# Antibody substitutions against peptide-N4-(N-acetyl-beta-glucosaminyl)asparagine amidase A

The target is peptide-N4-(N-acetyl-beta-glucosaminyl)asparagine amidase A from Botryosphaeriales.

Target sequence: MGNGEIVNGHGPLTLQKALDIARDNESGVDPSVYAFLQRELQSVWSKLLAQPDDYVFTRDEFGLFNYFRQQYDGNEVATKAVQRFWNHYRNADPASRG

Starting antibody Fv, with heavy (HC) and light (LC) chains each numbered sequentially: VH: QVQLKQSDAELVKPGASVKISCKASGYKFTYYLMHWVKQKPEQGLDWIGYINPADGEIKYNEKFKDKVTLTADKSSSTASMHLNSLTSEDSAVYFCKRDEFYWDYWGQGTTLTVSS VL: DILMTQSHKFMSTSVGDRVSITCKASQDISDELAWYQQKPGRSPKVLIYSASRRRTGVPDRFTGSGSGTDFTLTISNVQSEDLTDYFCQQYYSSSLTFGVGTKLELK

This is the structural model for those sequences.
Amino acid sequence: MGNGEIVNGHGPLTLQKALDIARDNESGVDPSVYAFLQRELQSVWSKLLAQPDDYVFTRDEFGLFNYFRQQYDGNEVATKAVQRFWNHYRNADPASRG
Amino acid sequence: QVQLKQSDAELVKPGASVKISCKASGYKFTYYLMHWVKQKPEQGLDWIGYINPADGEIKYNEKFKDKVTLTADKSSSTASMHLNSLTSEDSAVYFCKRDEFYWDYWGQGTTLTVSS
Amino acid sequence: DILMTQSHKFMSTSVGDRVSITCKASQDISDELAWYQQKPGRSPKVLIYSASRRRTGVPDRFTGSGSGTDFTLTISNVQSEDLTDYFCQQYYSSSLTFGVGTKLELK
Repeated sequence: MGNGEIVNGHGPLTLQKALDIARDNESGVDPSVYAFLQRELQSVWSKLLAQPDDYVFTRDEFGLFNYFRQQYDGNEVATKAVQRFWNHYRNADPASRG
Repeated sequence: QVQLKQSDAELVKPGASVKISCKASGYKFTYYLMHWVKQKPEQGLDWIGYINPADGEIKYNEKFKDKVTLTADKSSSTASMHLNSLTSEDSAVYFCKRDEFYWDYWGQGTTLTVSS
Repeated sequence: DILMTQSHKFMSTSVGDRVSITCKASQDISDELAWYQQKPGRSPKVLIYSASRRRTGVPDRFTGSGSGTDFTLTISNVQSEDLTDYFCQQYYSSSLTFGVGTKLELK
């Protein structure tokens, strides 16, 4: 899932590392880390739109999407995707997650 | 900064009820589940349940479902846990925690002492 | 419920040593396990999630390993501030469960 992209002062980034950095620096995220996350978000959004009623975010993808979720407030595809994610990982029987 | 501020310690008598609150700040309250966890001395941690502040959906650990009621108030960004019919077995530290899988944020804990 | 077993409630070590704390799940939980550190009077702090992924800001002397049912938290070059409690937690099931913890103390 990570890209290995080198970003100012952070070395090669994975999605996880970039999200950790962004969340630990809520008042001022390094613009290059933010830009990396925006590109990753575009990828996740494209996957969702390819299967708008069925796509289930991975935990990494949910963390990324939810960091930017305010941008999608009021969007029904996003709302259903969030509900589908929580249902898959918190409400459903673990055996049903495959 | 994400912060979960819990209400102050409580000293109560058996049979009473108590409400423990958890006020969230520094993030969008409705974006994450809020869990509650009980910690008795020497016995580790017990998961109580969660509430989804966005829609009020709740899941209880079966062992707590008759003891605990969870609520969330969007306007104050506050999750609350009501415990009823208190006994000495309910004496513990109670934590709220935000569920995000990877990045747990915990409240500071609320000590409940049930003493006759 | 998924039972999480930490077989040692106490472990003795010295500063500079390497110690491994184990956690066993009663069923396959894939990699959906977290390790927490808890100092007296404080709330738990996540060190490791997804069995082996270190949270940013956690020193690299902490490593997690394992999948399925058997998991290990390894602390290399133990520091004095590491002499505290560690417990595992599964989040594979919607009914979360925790290990009872292992206290790491000075030999």

Every structure and outcome here comes from computational prediction, and none has been measured in a laboratory.

## HC Y102G/W103G

Assuming the binder acquires HC Y102G/W103G, the complex is predicted to be less stable. In the starting CDR-H3, HC Y102 hydrogen-bonds to target D60 and the backbone of R59 and D60, while HC W103 rests against target R23. The variant cannot be placed reliably on the target. Glycine removes both rings and loosens the loop, and either effect could be responsible.

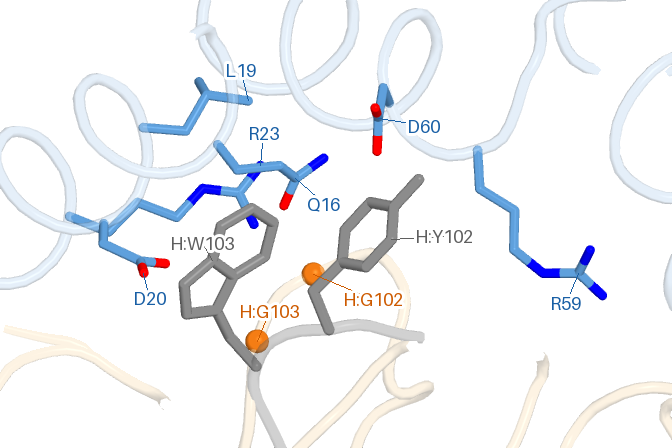
HC Y102G/W103G laid onto the earlier pose near target Q16, D20, R23, R59 and D60, with old side chains gray, new ones orange and target residues blue. Throughout, dashed lines are the polar contacts of just the one model drawn; some don't hold up in repeat predictions, and the text doesn't count them.

## LC S50T

The binder bearing LC S50T is expected to engage the target about as tightly as the starting design does. Neither serine nor threonine makes a lasting contact from this CDR-L2 position, so the added methyl group apparently has little to act on. The substitution is set aside.

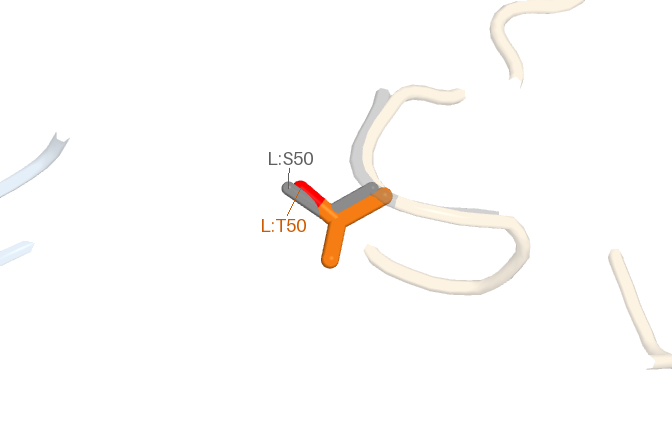
LC S50T, with no target residue near enough to draw.

## LC S93Y

What LC S93Y produces is essentially unaltered predicted binding. The CDR-L3 serine only grazes target P94 and R97, whereas tyrosine lies against A92, D93 and P94. Its neighbor LC S94 trades packing with target R90 for Y89. The extra contact brings no evident benefit, and serine stays.

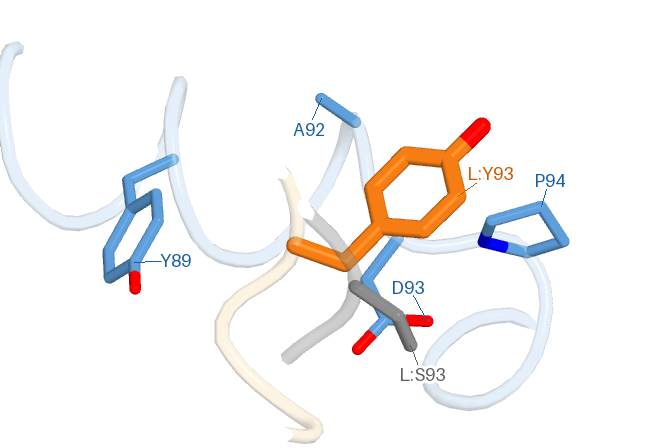
LC S93Y beside target Y89, A92, D93 and P94.

## HC Y50I and LC L96K

Carrying HC Y50I and LC L96K, the binder forms a weaker predicted interaction than the starting design. HC Y50, in CDR-H2, originally leans on target R90 and hydrogen-bonds to N91, while LC L96, in CDR-L3, has no consistent contact. No dependable binding geometry emerges for the variant. Losing the ring or putting a charge near the junction of the two chains could each be costly.

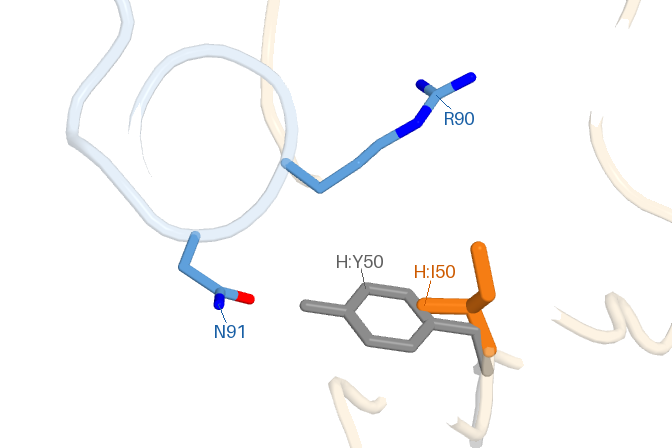
HC Y50I laid onto the earlier pose, with target R90 and N91.

## HC Y32I and LC S94V

With HC Y32I and LC S94V, the complex is expected to be less stable. In CDR-H1, isoleucine keeps the tyrosine's contact with target N66 and adds F62. In CDR-L3, valine touches target Y89 and R90 but lacks the serine's hydrogen bond to the R90 backbone. HC Y31 also loses its backbone bonds to target N66 and R69, as R69 moves to HC residues 26 to 28. The new packing may not repay the lost hydrogen bonds.

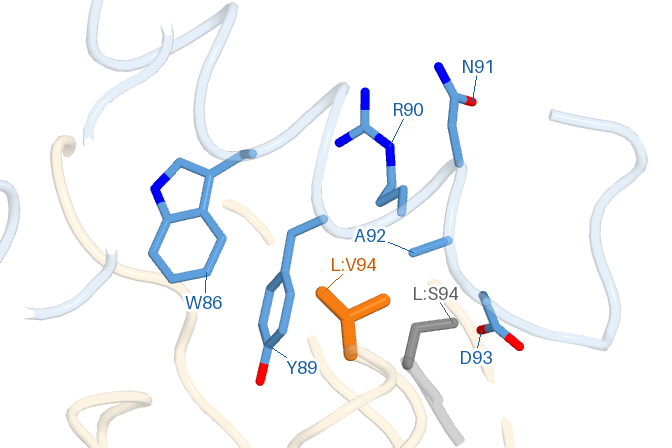
LC S94V among target W86, Y89, R90, N91, A92 and D93.

## HC Y31R

The binder bearing HC Y31R is predicted to engage the target less tightly than the starting design does. This CDR-H1 tyrosine lies against target R69 and Q70, with hydrogen bonds to N66, R69, Q70 and D73. With arginine, the binder's placement becomes uncertain. Although arginine could in principle pair with target D73, it removes the ring and brings positive charge toward R69, which probably suits the site poorly.

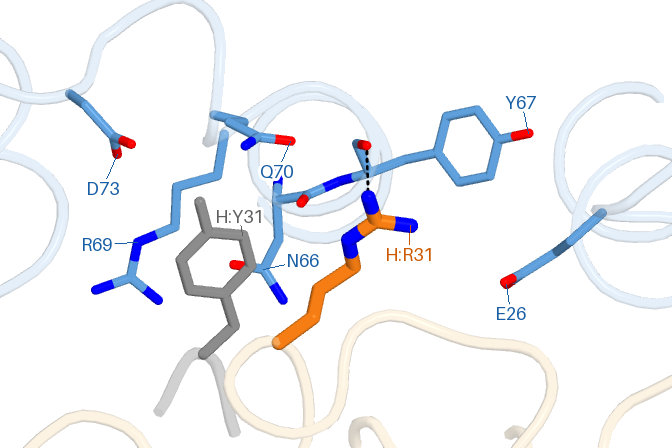
HC Y31R near target N66, R69, Q70 and D73.

## HC Y32E and LC L96Y

What HC Y32E and LC L96Y produce together is weaker computed binding. Glutamate hydrogen-bonds to target N66, where tyrosine had packed, and the new LC tyrosine merely brushes target Y89. HC Q1 gains contact with target E26, but HC Y31 again loses its backbone bond to N66. A disturbed CDR-H1 is a plausible cause, though neither substitution is tested alone.

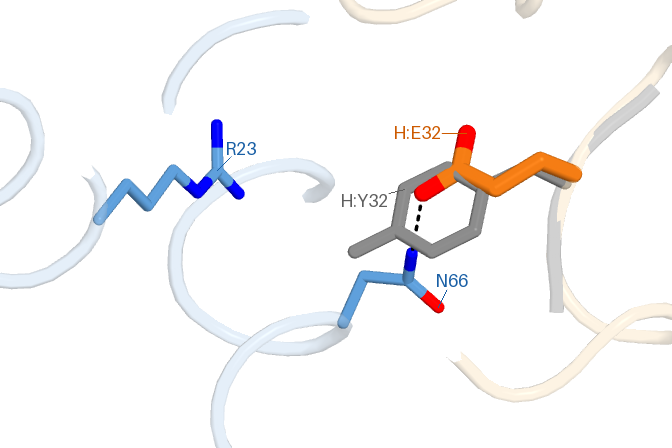
HC Y32E with target R23 and N66.

## HC Y32E and LC Y91E

Carrying HC Y32E and LC Y91E, the binder forms a weaker modelled interaction than the starting design. In CDR-L3, LC E91 replaces ring packing against target R59 with a salt bridge, and its backbone bonds to Y89. HC E32 again bonds to target N66, and HC F101 gains contact with F62. All three variants that replace HC Y32 lose the backbone bond from HC Y31 to target N66, suggesting that this tyrosine helps position the loop.

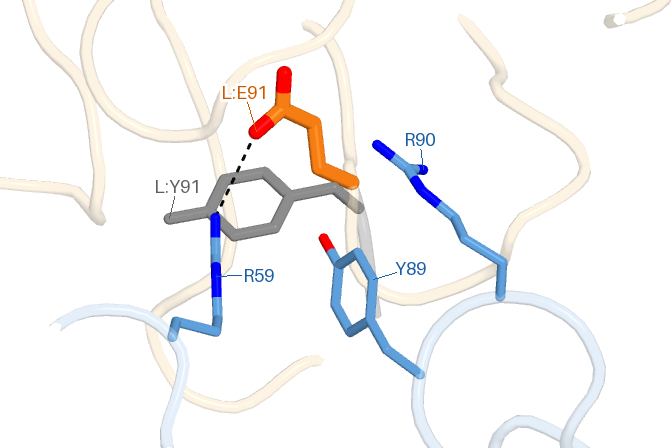
LC Y91E with target R59, Y89 and R90.

## HC T30I

Assuming the binder acquires HC T30I, the complex is predicted to be about as stable as before. Both side chains only skim target R69 from the edge of CDR-H1. Elsewhere, LC R55 gains a salt bridge to target D20 and HC Y102 loses packing against D60, changes that may offset each other. The starting design remains the best design so far.

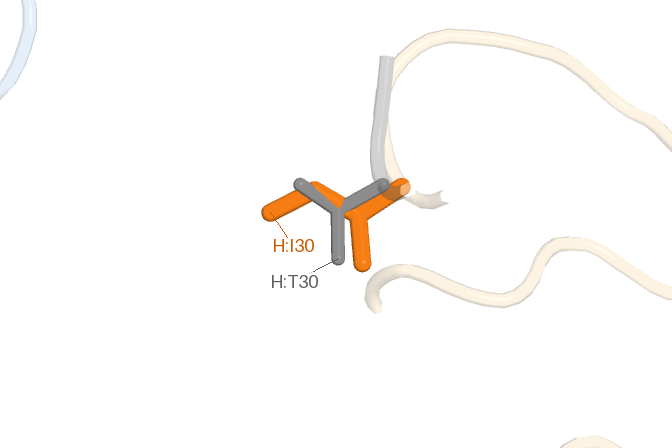
HC T30I, with no target residue close enough to show.

## HC L33Y/H35R/D99S

The binder bearing HC L33Y/H35R/D99S is expected to engage the target less tightly than the best design so far. All three original residues approach target R90. From CDR-H1, HC L33 sits against it and W86 while HC H35 touches it lightly, and from CDR-H3, HC D99 forms a salt bridge with it. The variant has no well-defined placement. Removing a negative charge and adding a positive one near an arginine may be unfavorable, as may the tyrosine's bulk.

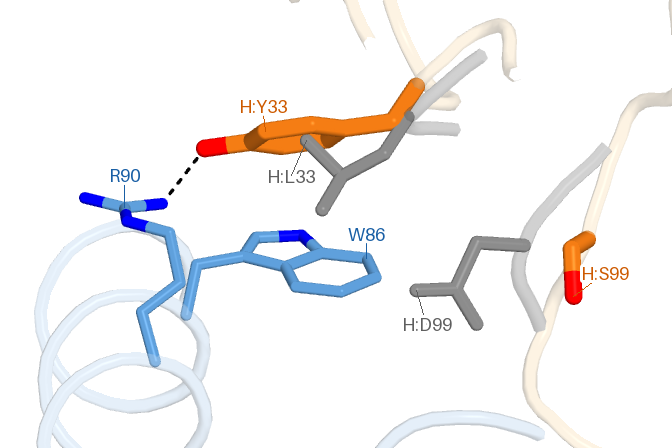
HC L33Y/D99S with target W86 and R90.

## HC Y50F/N52V and LC S50T

What HC Y50F/N52V and LC S50T produce is tighter predicted binding, making this the best design so far. HC F50 gives up the hydrogen bond to target N91 and lies against Y89 and R90. HC V52, also in CDR-H2, settles onto target W86, which asparagine hardly reached. LC T50 now touches and hydrogen-bonds to target Q16.

The binder also shifts, bringing HC L33 to target Y89 and HC K59 to R90, while HC Y102 lets go of D60. A more hydrophobic CDR-H2 plausibly suits the target's aromatic W86 and Y89. LC S50T made little difference alone but may contribute in this geometry, so the credit belongs to the set, and all three are carried forward.

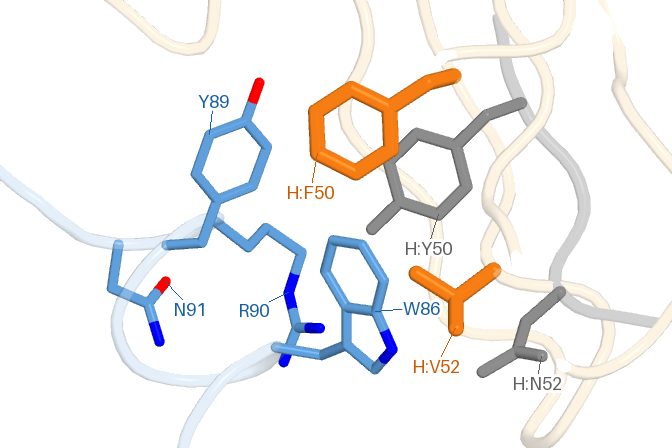
HC Y50F/N52V with target W86, Y89, R90 and N91.

## HC F101E

Carrying HC F101E, the binder forms a far weaker predicted interaction than the best design so far. This CDR-H3 phenylalanine nestles among target R59, F62, F85, W86 and Y89. Glutamate makes a salt bridge with target R59 and bonds to the D60 backbone, but it abandons the aromatic contacts and sits near the like charge of D60. The binder shifts as well. A salt bridge appears to be poor compensation for vacating an aromatic pocket.

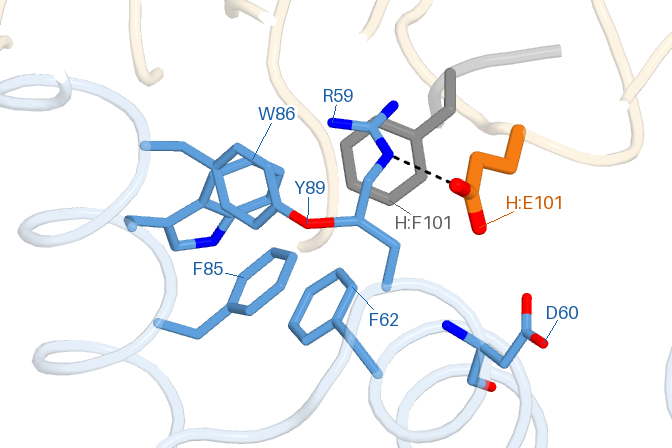
HC F101E among target R59, D60, F62, F85, W86 and Y89.

## HC E57Q

Once the binder acquires HC E57Q, the complex is predicted to be more stable. The CDR-H2 glutamate rests against target R90 and forms a salt bridge with it. Glutamine holds R90 through a hydrogen bond, packs against target W86 and N87, and bonds to the backbone of Q83 and N87. Unlike a carboxylate, its amide can both donate and accept hydrogen bonds, which probably allows this broader fit. The substitution joins the best design so far.

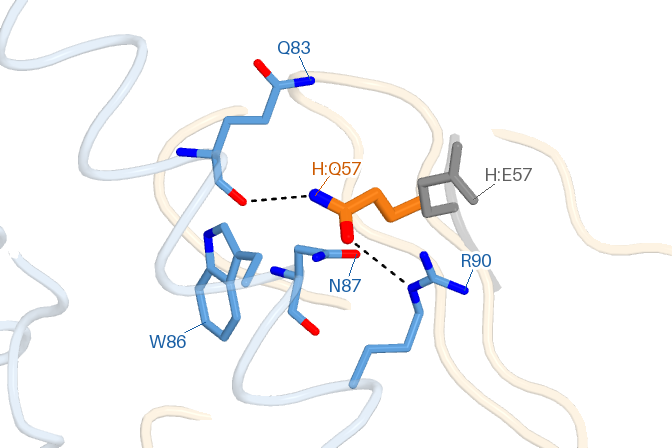
HC E57Q with target Q83, W86, N87 and R90.

## HC F50Y/Q57E/D99A

The binder bearing HC F50Y/Q57E/D99A is predicted to engage the target far less tightly than the best design so far. The two reversions replace HC F50, which contacts target Y89 and R90, and HC Q57, which spans Q83, W86, N87 and R90. HC D99 by now only grazes target Y89. The variant's position is too uncertain for its contacts to be read. Undoing the favorable glutamine likely explains part of the loss.

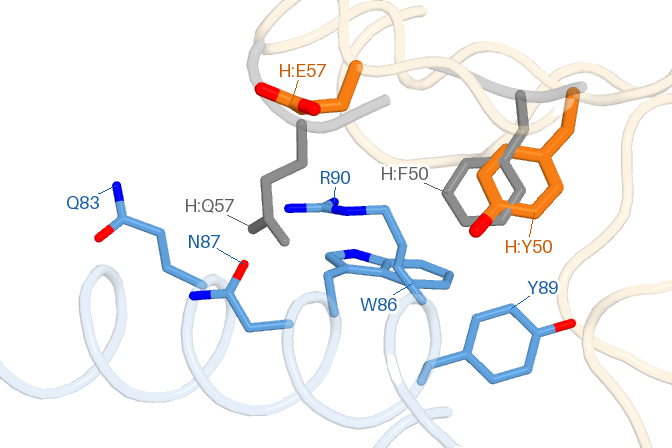
HC F50Y/Q57E with target Q83, W86, N87, Y89 and R90.

## HC F50Y/V52Q and LC L96W

What HC F50Y/V52Q and LC L96W produce is much weaker computed binding. HC Y50 keeps contact with target R90 but not Y89, and HC Q52 bonds to R90 instead of covering W86. LC W96 and HC D99 gain hydrogen bonds to target Y89, yet HC Q57 loses its hold on W86 and the backbone of Q83 and N87. The new polar contacts seem unable to replace the fit around target W86.

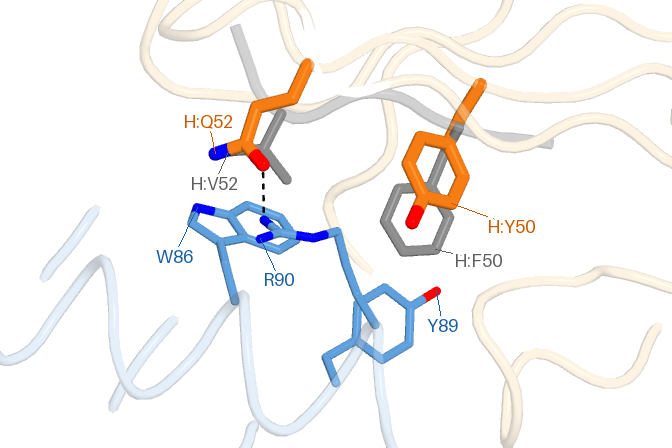
HC F50Y/V52Q with target W86, Y89 and R90.

## HC V52D

Carrying HC V52D, the binder forms a far weaker modelled interaction than the best design so far. Valine lies against target W86, whereas aspartate finds no lasting partner. HC F50 also loses target Y89, and HC Q57 loses W86 and the Q83 backbone. This single substitution suggests that a nonpolar side chain here supports the surrounding CDR-H2 contacts, while a charged one is costly to bury.

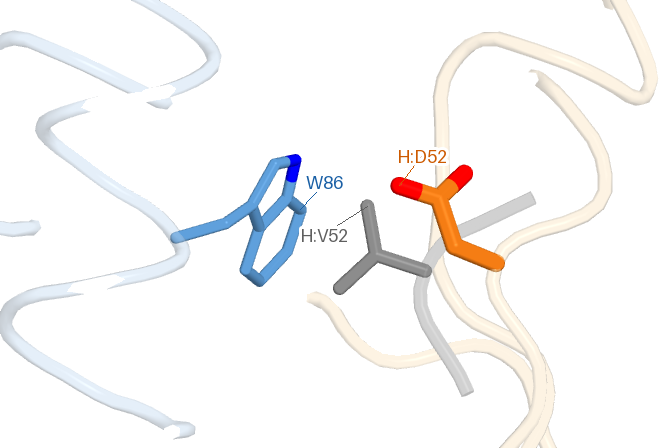
HC V52D beside target W86.

## HC T30P/D99S

Assuming the binder acquires HC T30P/D99S, the complex is expected to be more stable, and both substitutions are kept. Their own contacts do not explain this: proline skims target R69 as threonine did, and serine loses the aspartate's faint contact with Y89. Elsewhere, HC Y31 gains packing against target Q70, HC Q57 packs against R90, and the HC I58 backbone bonds to R90.

Proline may stiffen CDR-H1, and serine may remove a charge that has lost its partner. HC D99S appeared earlier in an unfavorable variant, but with different companions and while the aspartate still paired with target R90.

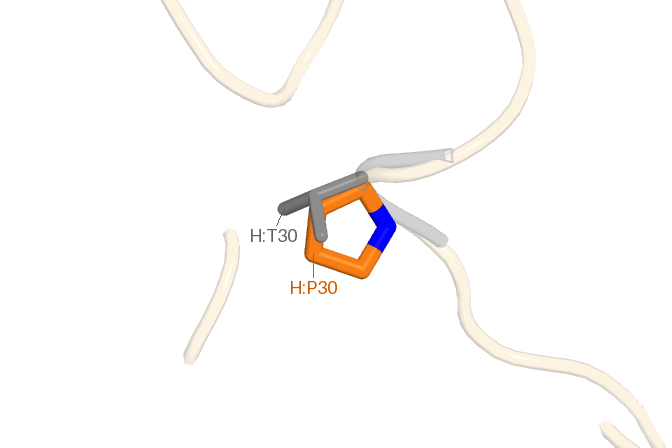
HC T30P, with no target residue within drawing range.

## The resulting design

The best design overall carries HC T30P/Y50F/N52V/E57Q/D99S and LC S50T. Its predicted binding is far better than that of the starting design, and its interface is modelled with confidence.

Final sequence: VH: QVQLKQSDAELVKPGASVKISCKASGYKFPYYLMHWVKQKPEQGLDWIGFIVPADGQIKYNEKFKDKVTLTADKSSSTASMHLNSLTSEDSAVYFCKRSEFYWDYWGQGTTLTVSS VL: DILMTQSHKFMSTSVGDRVSITCKASQDISDELAWYQQKPGRSPKVLIYTASRRRTGVPDRFTGSGSGTDFTLTISNVQSEDLTDYFCQQYYSSSLTFGVGTKLELK

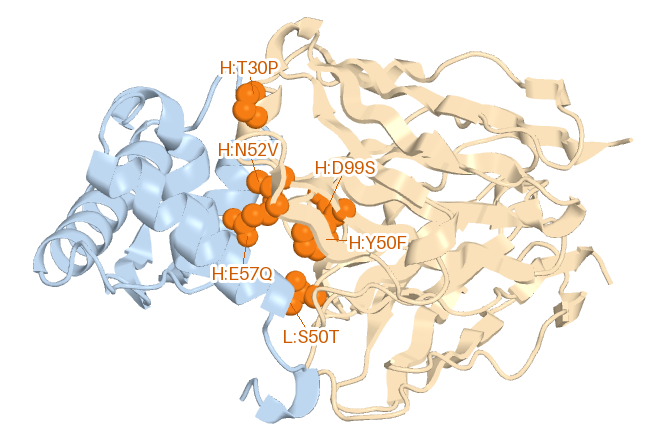
The whole final complex, with the target pale blue, the binder pale orange and side chains that differ from the start as orange spheres.

## What this target wants from a binder

The predictions favor hydrophobic cover for the target's aromatic residues. HC F101 supplies a ring among target F62, F85, W86 and Y89, while HC L33, F50 and V52 together cover W86 and Y89. Beside them, a neutral amide at HC 57 is preferred to an acid, reaching both target R90 and the nearby helix backbone.

Around this core, the models favor keeping tyrosine at HC 31, against target R69 and Q70, and probably at HC 32. They also favor retaining the aromatic pair HC Y102 and W103, which ends up beside target D20 and R23. Complementary charges line the rim, with HC E100 meeting target R23, LC E32 meeting target R59 and R97, and LC R53 meeting target D20, although these positions are never varied.

The clearest things to avoid are acidic side chains at HC 52 and HC 101. Replacements at LC 96 appear only in unfavorable combinations, so they call for caution. More generally, a new salt bridge or hydrogen bond does not improve predicted binding in these variants when it comes at the expense of packing around target W86.